Designing an antibody Fv against a Lysobacter glyoxalase-like protein

How does a binder cover aromatic side chains while satisfying the charged and polar groups around them? This largely helical site on a glyoxalase-like domain-containing protein from Lysobacter poses that problem, with tryptophan and phenylalanine set among glutamates, arginines and glutamines. All structures and binding outcomes here are computed predictions, not measurements.

Target: MINAHEQSEGRLFLQLYCHDQEQMAQFYESVLPFARVSDYIHGTGGGGEGYRHLVLARKDNGGAQIHLIHAKSWEEKALIGNLHFCVSVRRPLQIREFIEWRGLNVVAYHEAPWQETLVFQDPAGNTVSAVAFAPEVVGCGS

Starting Fv: VH: QVQLQQSGPELVRPGASVKMSCKASGYTFPVYLDHWVKQRPGQALEWIGMIINIGDTVTLNQKFRGKATLNVDKSSNTAYMQLSSLTSEDSAVYYCARTRSPIEYWGQGTTLTVSS VL: DIQMTQSPASLSASVGETVTITCRASENVGNSLTWYQQKQGKSPQLLVYNANNLAEGVPSRFSGSGSGTQFSLKINSLQPEDFGGYFCQHRLLDPATFGGGTKLEVK

Computed backbone of the complex, before any changes:
Amino acid sequence: MINAHEQSEGRLFLQLYCHDQEQMAQFYESVLPFARVSDYIHGTGGGGEGYRHLVLARKDNGGAQIHLIHAKSWEEKALIGNLHFCVSVRRPLQIREFIEWRGLNVVAYHEAPWQETLVFQDPAGNTVSAVAFAPEVVGCGS
Amino acid sequence: QVQLQQSGPELVRPGASVKMSCKASGYTFPVYLDHWVKQRPGQALEWIGMIINIGDTVTLNQKFRGKATLNVDKSSNTAYMQLSSLTSEDSAVYYCARTRSPIEYWGQGTTLTVSS
Amino acid sequence: DIQMTQSPASLSASVGETVTITCRASENVGNSLTWYQQKQGKSPQLLVYNANNLAEGVPSRFSGSGSGTQFSLKINSLQPEDFGGYFCQHRLLDPATFGGGTKLEVK
């Protein structure tokens, strides 16, 4: 079986622009089942400033990856906080208490026999849906 | 009305371990978190870590990794903290708190004295 | 770790005065800022959560304000029961650090 960290070609990457890459990485590592799979400075040629390349992936399967990007230009800053995406998790209710204790915004919580969904905002203002499915349910509900 | 009753004062020797309890009464919440705080005399509060009751999630201040262990016994509605390899720097009052946001309850504190 | 710098460390005031205590975070913590009151020999009591929300039972003479890195706790028309210790705490990331505290004493 090929290690998911060694097989990133052809993967869908989600790019999240942010003001603070480290804060966002720590948030995703502590609240959701993500881990850092790449974190280095690149592009430091003789006259250029470097960019921190920071990538998170799911701990449990190495699926879709999140690239955290420090927004520097005005155009890049306009992209901060404008995404909505879903992450499957085991216990959305546990995440809700964690989010609320940290003082972050819980947008919605829905509980049904086939699906439990928590919608919250991350530190950059993106909308994240944390979802647990019953075995016969497919998709990200809302 | 939730009340948190912490175990009584402890006087121990350096190198020993101690286990403190924090028993909740009147509790009916399905989800809550317990967090623990240290306060040396005349000093600021120091966050030790927390545990959420519906999972196995424990987060600790890195300073207390290897020092503190947090547990919850749901059947007795009691949270526990164990401190190991005690030194005089561990002498303090230790508080437990239980949060169901935005509501928060505090225990009365447990005084630990580590004396040679 | 995010450091919380609280000022002043000590404050003397009379009943009826208005006082302000400040707290600065070394990094942006959004609205993740909590204020506590602690009387000598007693456990902390929650005053303010999420920067500007009063906890249940807290008198309206208390108010919290600020966001990001700068926060304030204001106590209007001090009452005798308001003297004691005050602490801020952020909760955004681990460790959820406290400020150094402010001792509010009667003049």

Numbering runs sequentially along each chain, not by an antibody scheme. Binder residues carry VH or VL. Initially, VH packs against the target helix bearing Q94, F98 and W101, while VL meets target W101, R102, L104, Q23 and Q26. Each mutant is built on and compared with the current lead, the best design so far.

1. VH I54->K + VL R91->Y + VL L92->M sharply lowers predicted affinity. In the lead, the VH I54 backbone hydrogen-bonds to target R91, while the two VL residues rest against target W101 and L104 and bond to target R102 through their backbones. The mutant cannot be placed reliably, and no single swap can be blamed.

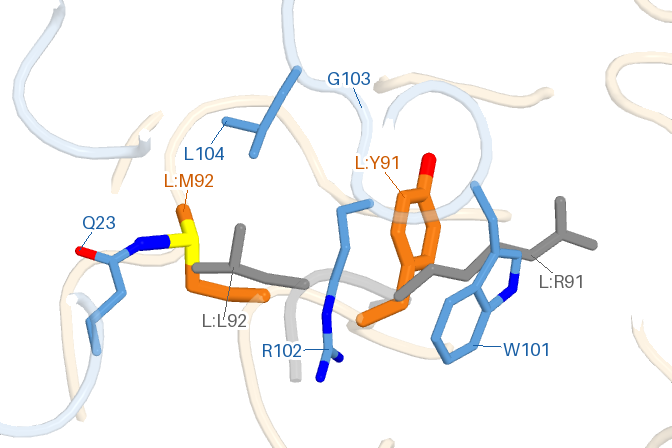
VL R91->Y + VL L92->M near target W101, R102 and L104, with old side chains gray, new ones orange and target residues blue. Dashes in these pictures mark polar contacts in a single prediction; the discussion ignores those that don't recur across predictions.

2. VH I54->V + VL N50->S + VL R91->G is a far poorer predicted binder. Glycine removes the side chain lying against target W101, whereas VL N50 only grazes the target. That loss is a plausible cause, but there is no dependable complex to check it against.

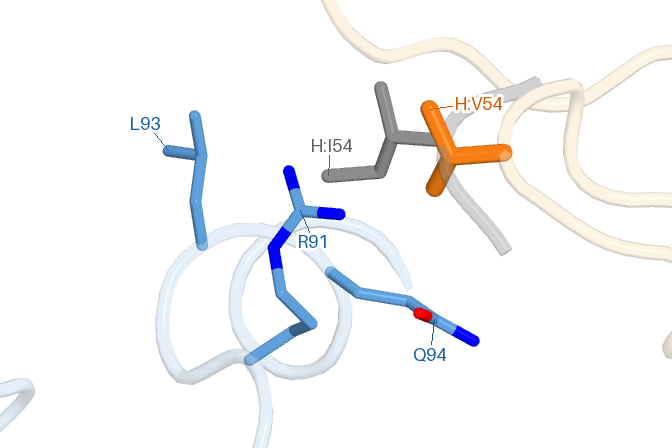
VH I54->V beside target R91, L93 and Q94.

3. VL L93->N underperforms in silico. Leucine lies against target Q23 and Q26, but asparagine only brushes target Q26 and R102, and neighboring VL L92 loses its backbone hydrogen bond. Even polar target residues offer methylene groups for packing, which leucine probably uses better.

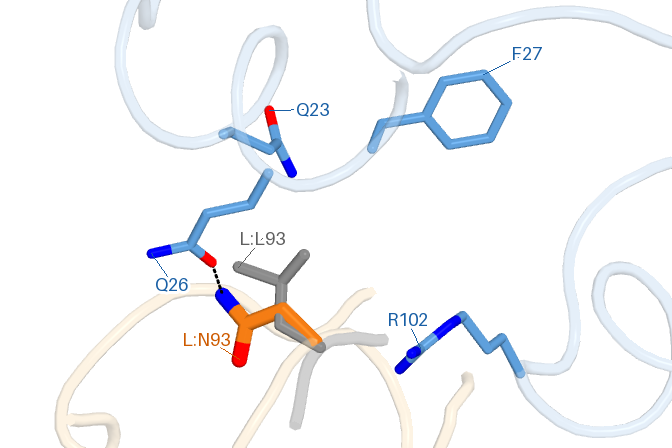
VL L93->N with target Q23, Q26, F27 and R102.

4. With VH I52->L + VL S32->R, predicted affinity falls steeply. The isoleucine sits against target Q94 and F98, and the serine hydrogen-bonds to the target R102 backbone. Arginine may be too bulky for that close approach, though the pose is uncertain and either swap could be responsible.

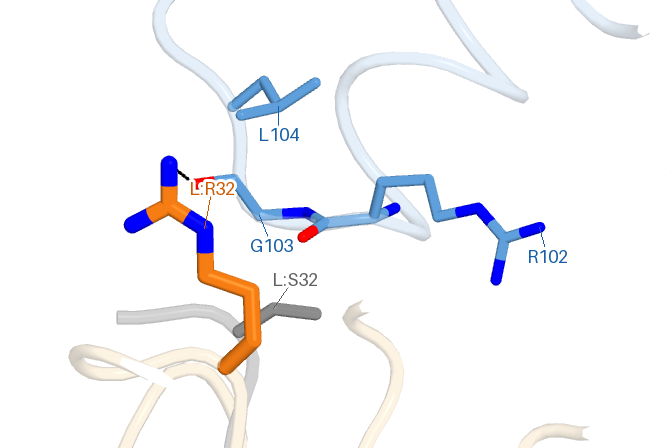
VL S32->R near target R102, G103 and L104.

5. VH S101->D + VL R91->S is a poorer predicted binder. Aspartate keeps the contact with target E100 but brings two negative charges together, a likely penalty. The new VL serine still touches target W101 and bonds to its backbone, while the bond to target R102 disappears. These effects cannot be separated.

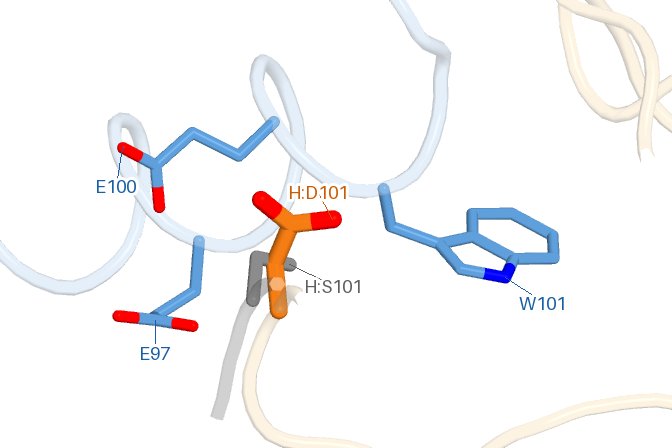
VH S101->D beside target E97, E100 and W101.

6. VH L33->K underperforms badly in silico. Leucine rests on target W101. Lysine keeps that contact, reaches target F98 and forms a salt bridge with target E97, while VH T99 loses touch with the tryptophan. Burying a charge beside aromatic rings probably costs more than the salt bridge repays.

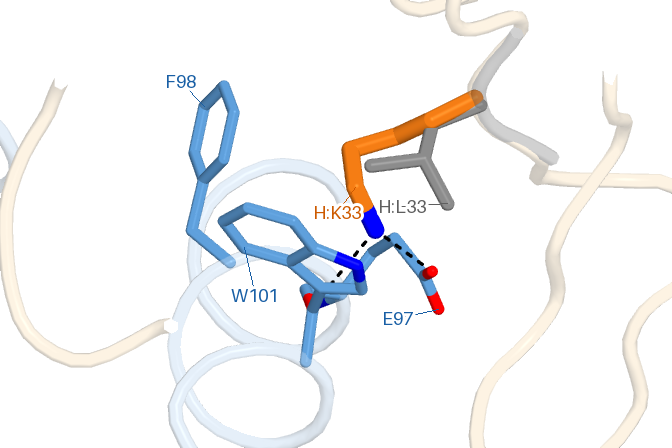
VH L33->K with target E97, F98 and W101.

7. VH T99->W leaves predicted affinity about level. The larger side chain contacts target E100 as well as W101, and VH R100 gains a salt bridge to target E97. The extra contacts bring no evident benefit, so the starting design remains the current lead.

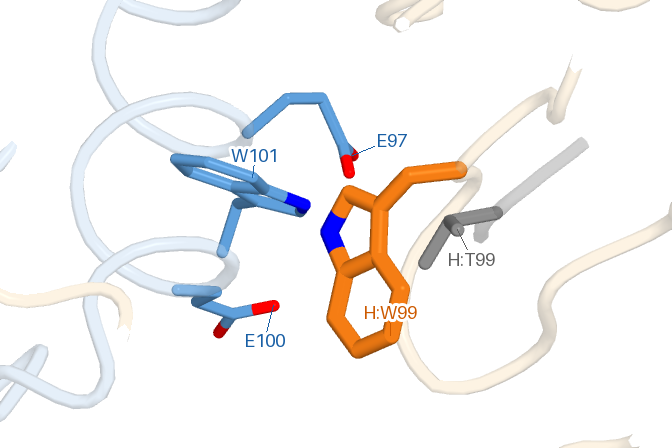
VH T99->W near target E97, E100 and W101.

8. After VL R91->W, predicted affinity drops sharply. Arginine lies against target W101, with its backbone bonded to target R102, but tryptophan yields no trustworthy pose. This lone swap shows that the position is sensitive, perhaps because a rigid ring cannot fit where a flexible chain does.

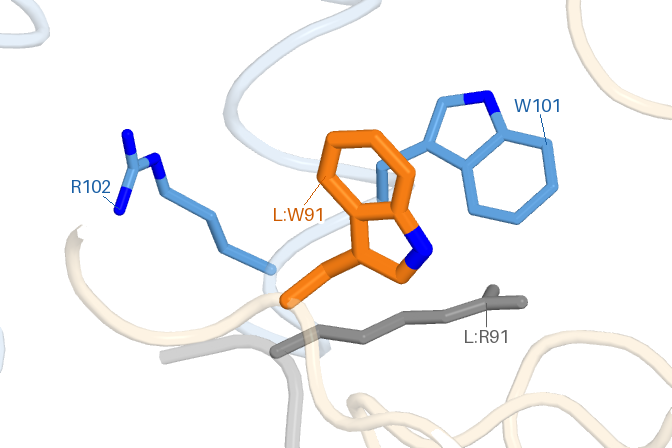
VL R91->W beside target W101 and R102.

9. VH I54->S outperforms in silico and becomes the current lead. Serine trades packing against target Q94 and a backbone bond to target R91 for a hydrogen bond to that glutamine. A hydroxyl plausibly suits this polar patch better. Elsewhere, VH L33 reaches target F98, and VH H35 packs against and hydrogen-bonds to target W101.

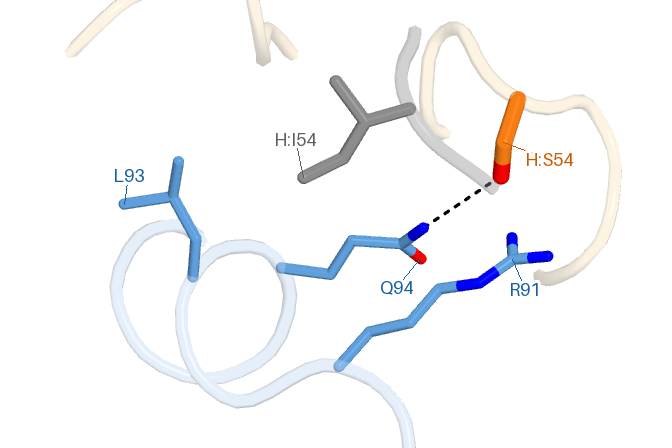
VH I54->S with target R91, L93 and Q94.

10. VH I52->P performs much like the lead in silico and is not kept. Proline preserves the packing against target Q94 and F98, suggesting that another nonpolar shape can serve. New hydrogen bonds from VH D56 and VH S101 may be offset by the one VH H35 loses.

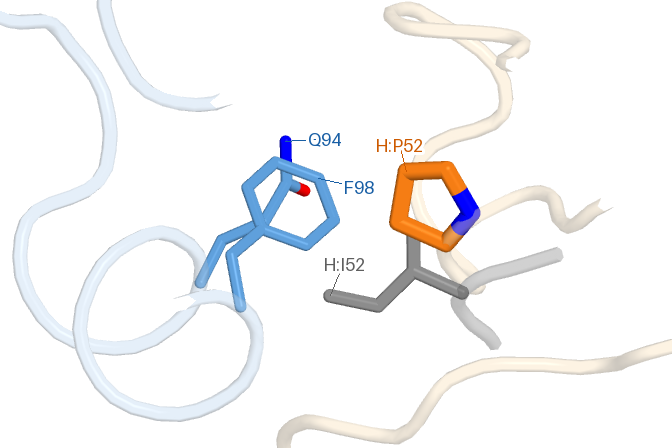
VH I52->P near target Q94 and F98.

11. VH S54->M + VL S32->D + VL D94->G makes a much poorer predicted binder. It replaces side chains that hydrogen-bond to target Q94 and the target R102 backbone, and deletes the carboxylate paired with that arginine. Losing these polar anchors could explain why no convincing complex emerges.

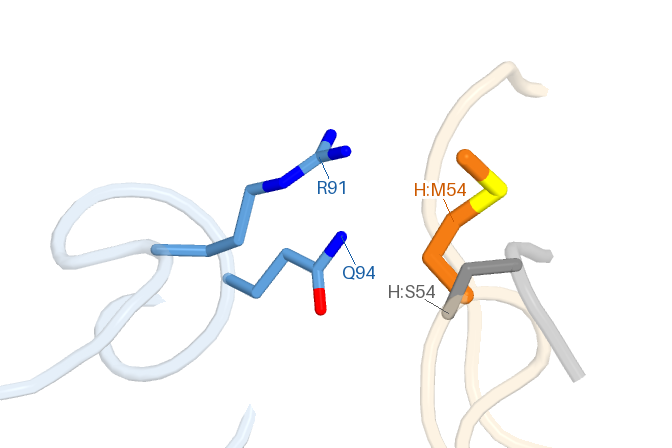
VH S54->M beside target R91 and Q94.

12. With VH T57->D + VH S101->G, predicted affinity rises, and both swaps carry forward. Aspartate touches target F98, as threonine does in the lead. Glycine keeps the backbone bond to target E97 but gives up contact with target E100. VH H35 and VL R91 also lose hydrogen bonds, so the contacts do not explain the gain.

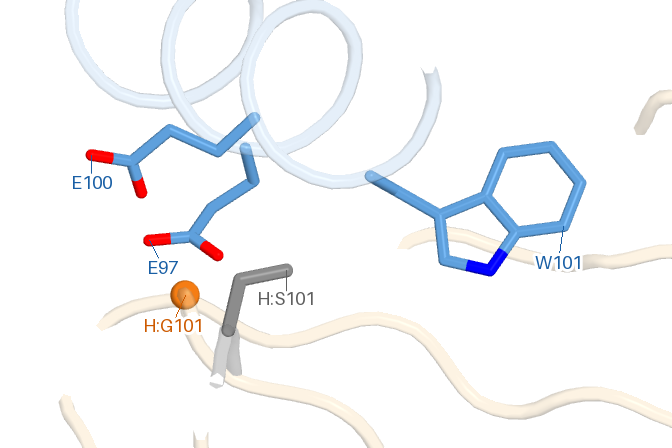
VH S101->G with target E97, E100 and W101.

13. VH Y32->D + VL L92->G + VL D94->E strongly underperforms in silico. Glycine forfeits packing against target Q23 and L104 and the backbone bond to target R102. Glutamate, despite its unchanged charge, loses the salt bridge to that arginine and makes a backbone bond to target Q26. These losses look more consequential than VH Y32's faint contact with target E97.

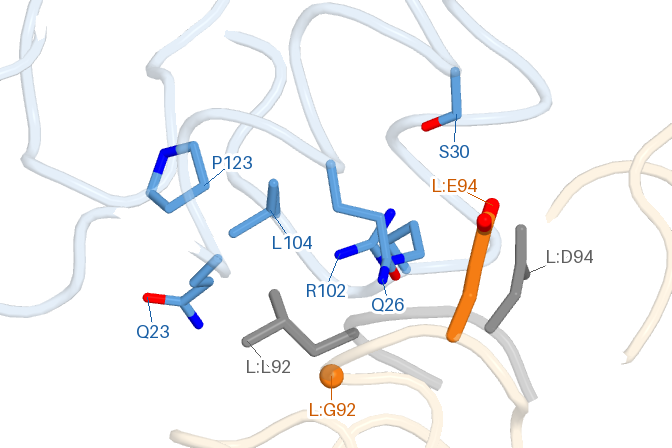
VL L92->G + VL D94->E near target Q23, Q26, R102 and L104.

14. For VH I52->S + VL L92->D + VL L93->Q, predicted affinity falls a long way. The three positions lose their packing against target F98, L104 and F27 respectively, and VH L33 leaves target W101. Aspartate gains a hydrogen bond to target Q23, apparently poor compensation for so much hydrophobic contact.

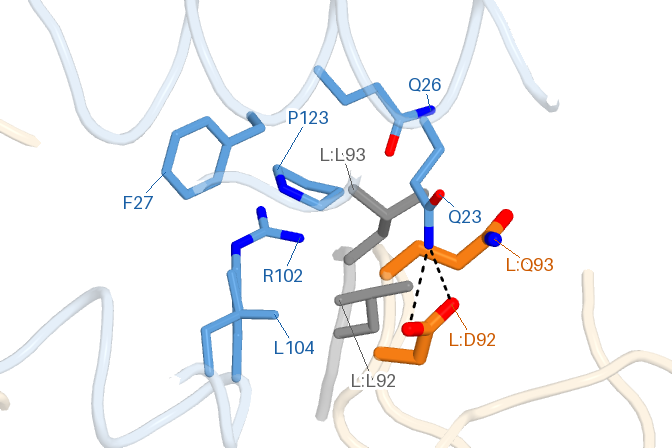
VL L92->D + VL L93->Q with target Q23, Q26, F27, R102 and L104.

15. VH P102->S + VH E104->I + VL G30->L is a better predicted binder and takes over as the current lead. Leucine reaches target P123, where glycine makes no lasting contact. This added nonpolar packing is an attractive explanation, but the VH swaps, with no steady target contact before or after, could help by reshaping CDR-H3.

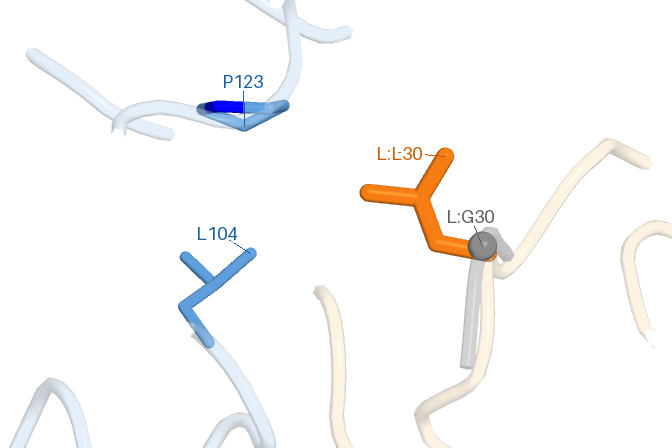
VL G30->L beside target L104 and P123.

16. VH S54->R leaves predicted affinity essentially unchanged and is not adopted. Serine's hydrogen bonds to target R91 and Q94 give way to packing against target R91, with like charges close together. The packing may offset these costs, and small size seems unnecessary here.

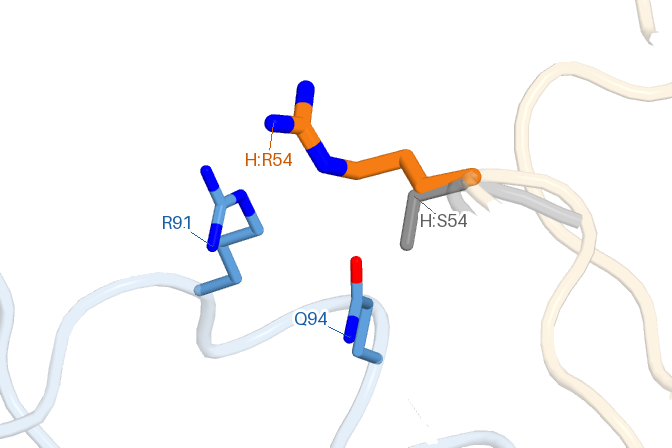
VH S54->R near target R91 and Q94.

The best design is mutant 15, a far better predicted binder than the start, with a confidently modelled interface. It carries VH I54->S + VH T57->D + VH S101->G + VH P102->S + VH E104->I + VL G30->L.

Final Fv: VH: QVQLQQSGPELVRPGASVKMSCKASGYTFPVYLDHWVKQRPGQALEWIGMIINSGDDVTLNQKFRGKATLNVDKSSNTAYMQLSSLTSEDSAVYYCARTRGSIIYWGQGTTLTVSS VL: DIQMTQSPASLSASVGETVTITCRASENVLNSLTWYQQKQGKSPQLLVYNANNLAEGVPSRFSGSGSGTQFSLKINSLQPEDFGGYFCQHRLLDPATFGGGTKLEVK

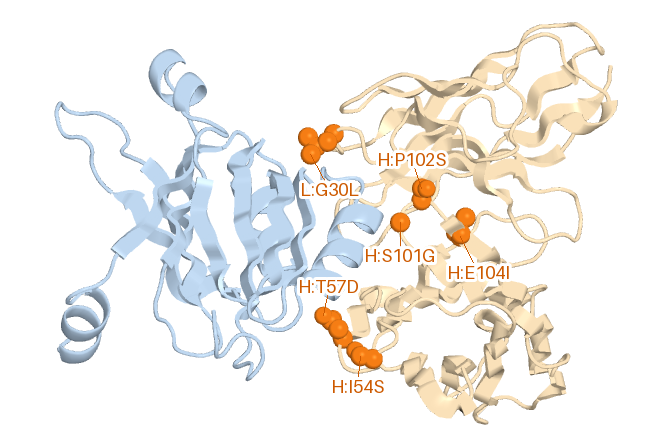
The final complex, with the target pale blue, the binder pale orange and side chains that differ from the start as orange spheres.

The predictions favor a largely nonpolar cover for target F98 and W101, built from VH L33, M50 and I52 and flanked by VH H35, VH T99 and the flexible chain of VL R91. They favor leucines at VL 92 and 93 against target Q23, Q26, F27 and L104, and possibly at VL 30 against target P123.

Around that packing, the preferred design matches polar groups: VH S54 with target R91 and Q94, VH D56 with target R91, and VL S32 and D94 with the backbone and side chain of target R102, although those VL residues are never tested alone. The predictions argue against lysine at VH 33, tryptophan at VL 91, polar replacements for the CDR-L3 leucines and, less certainly, an acid beside target E100.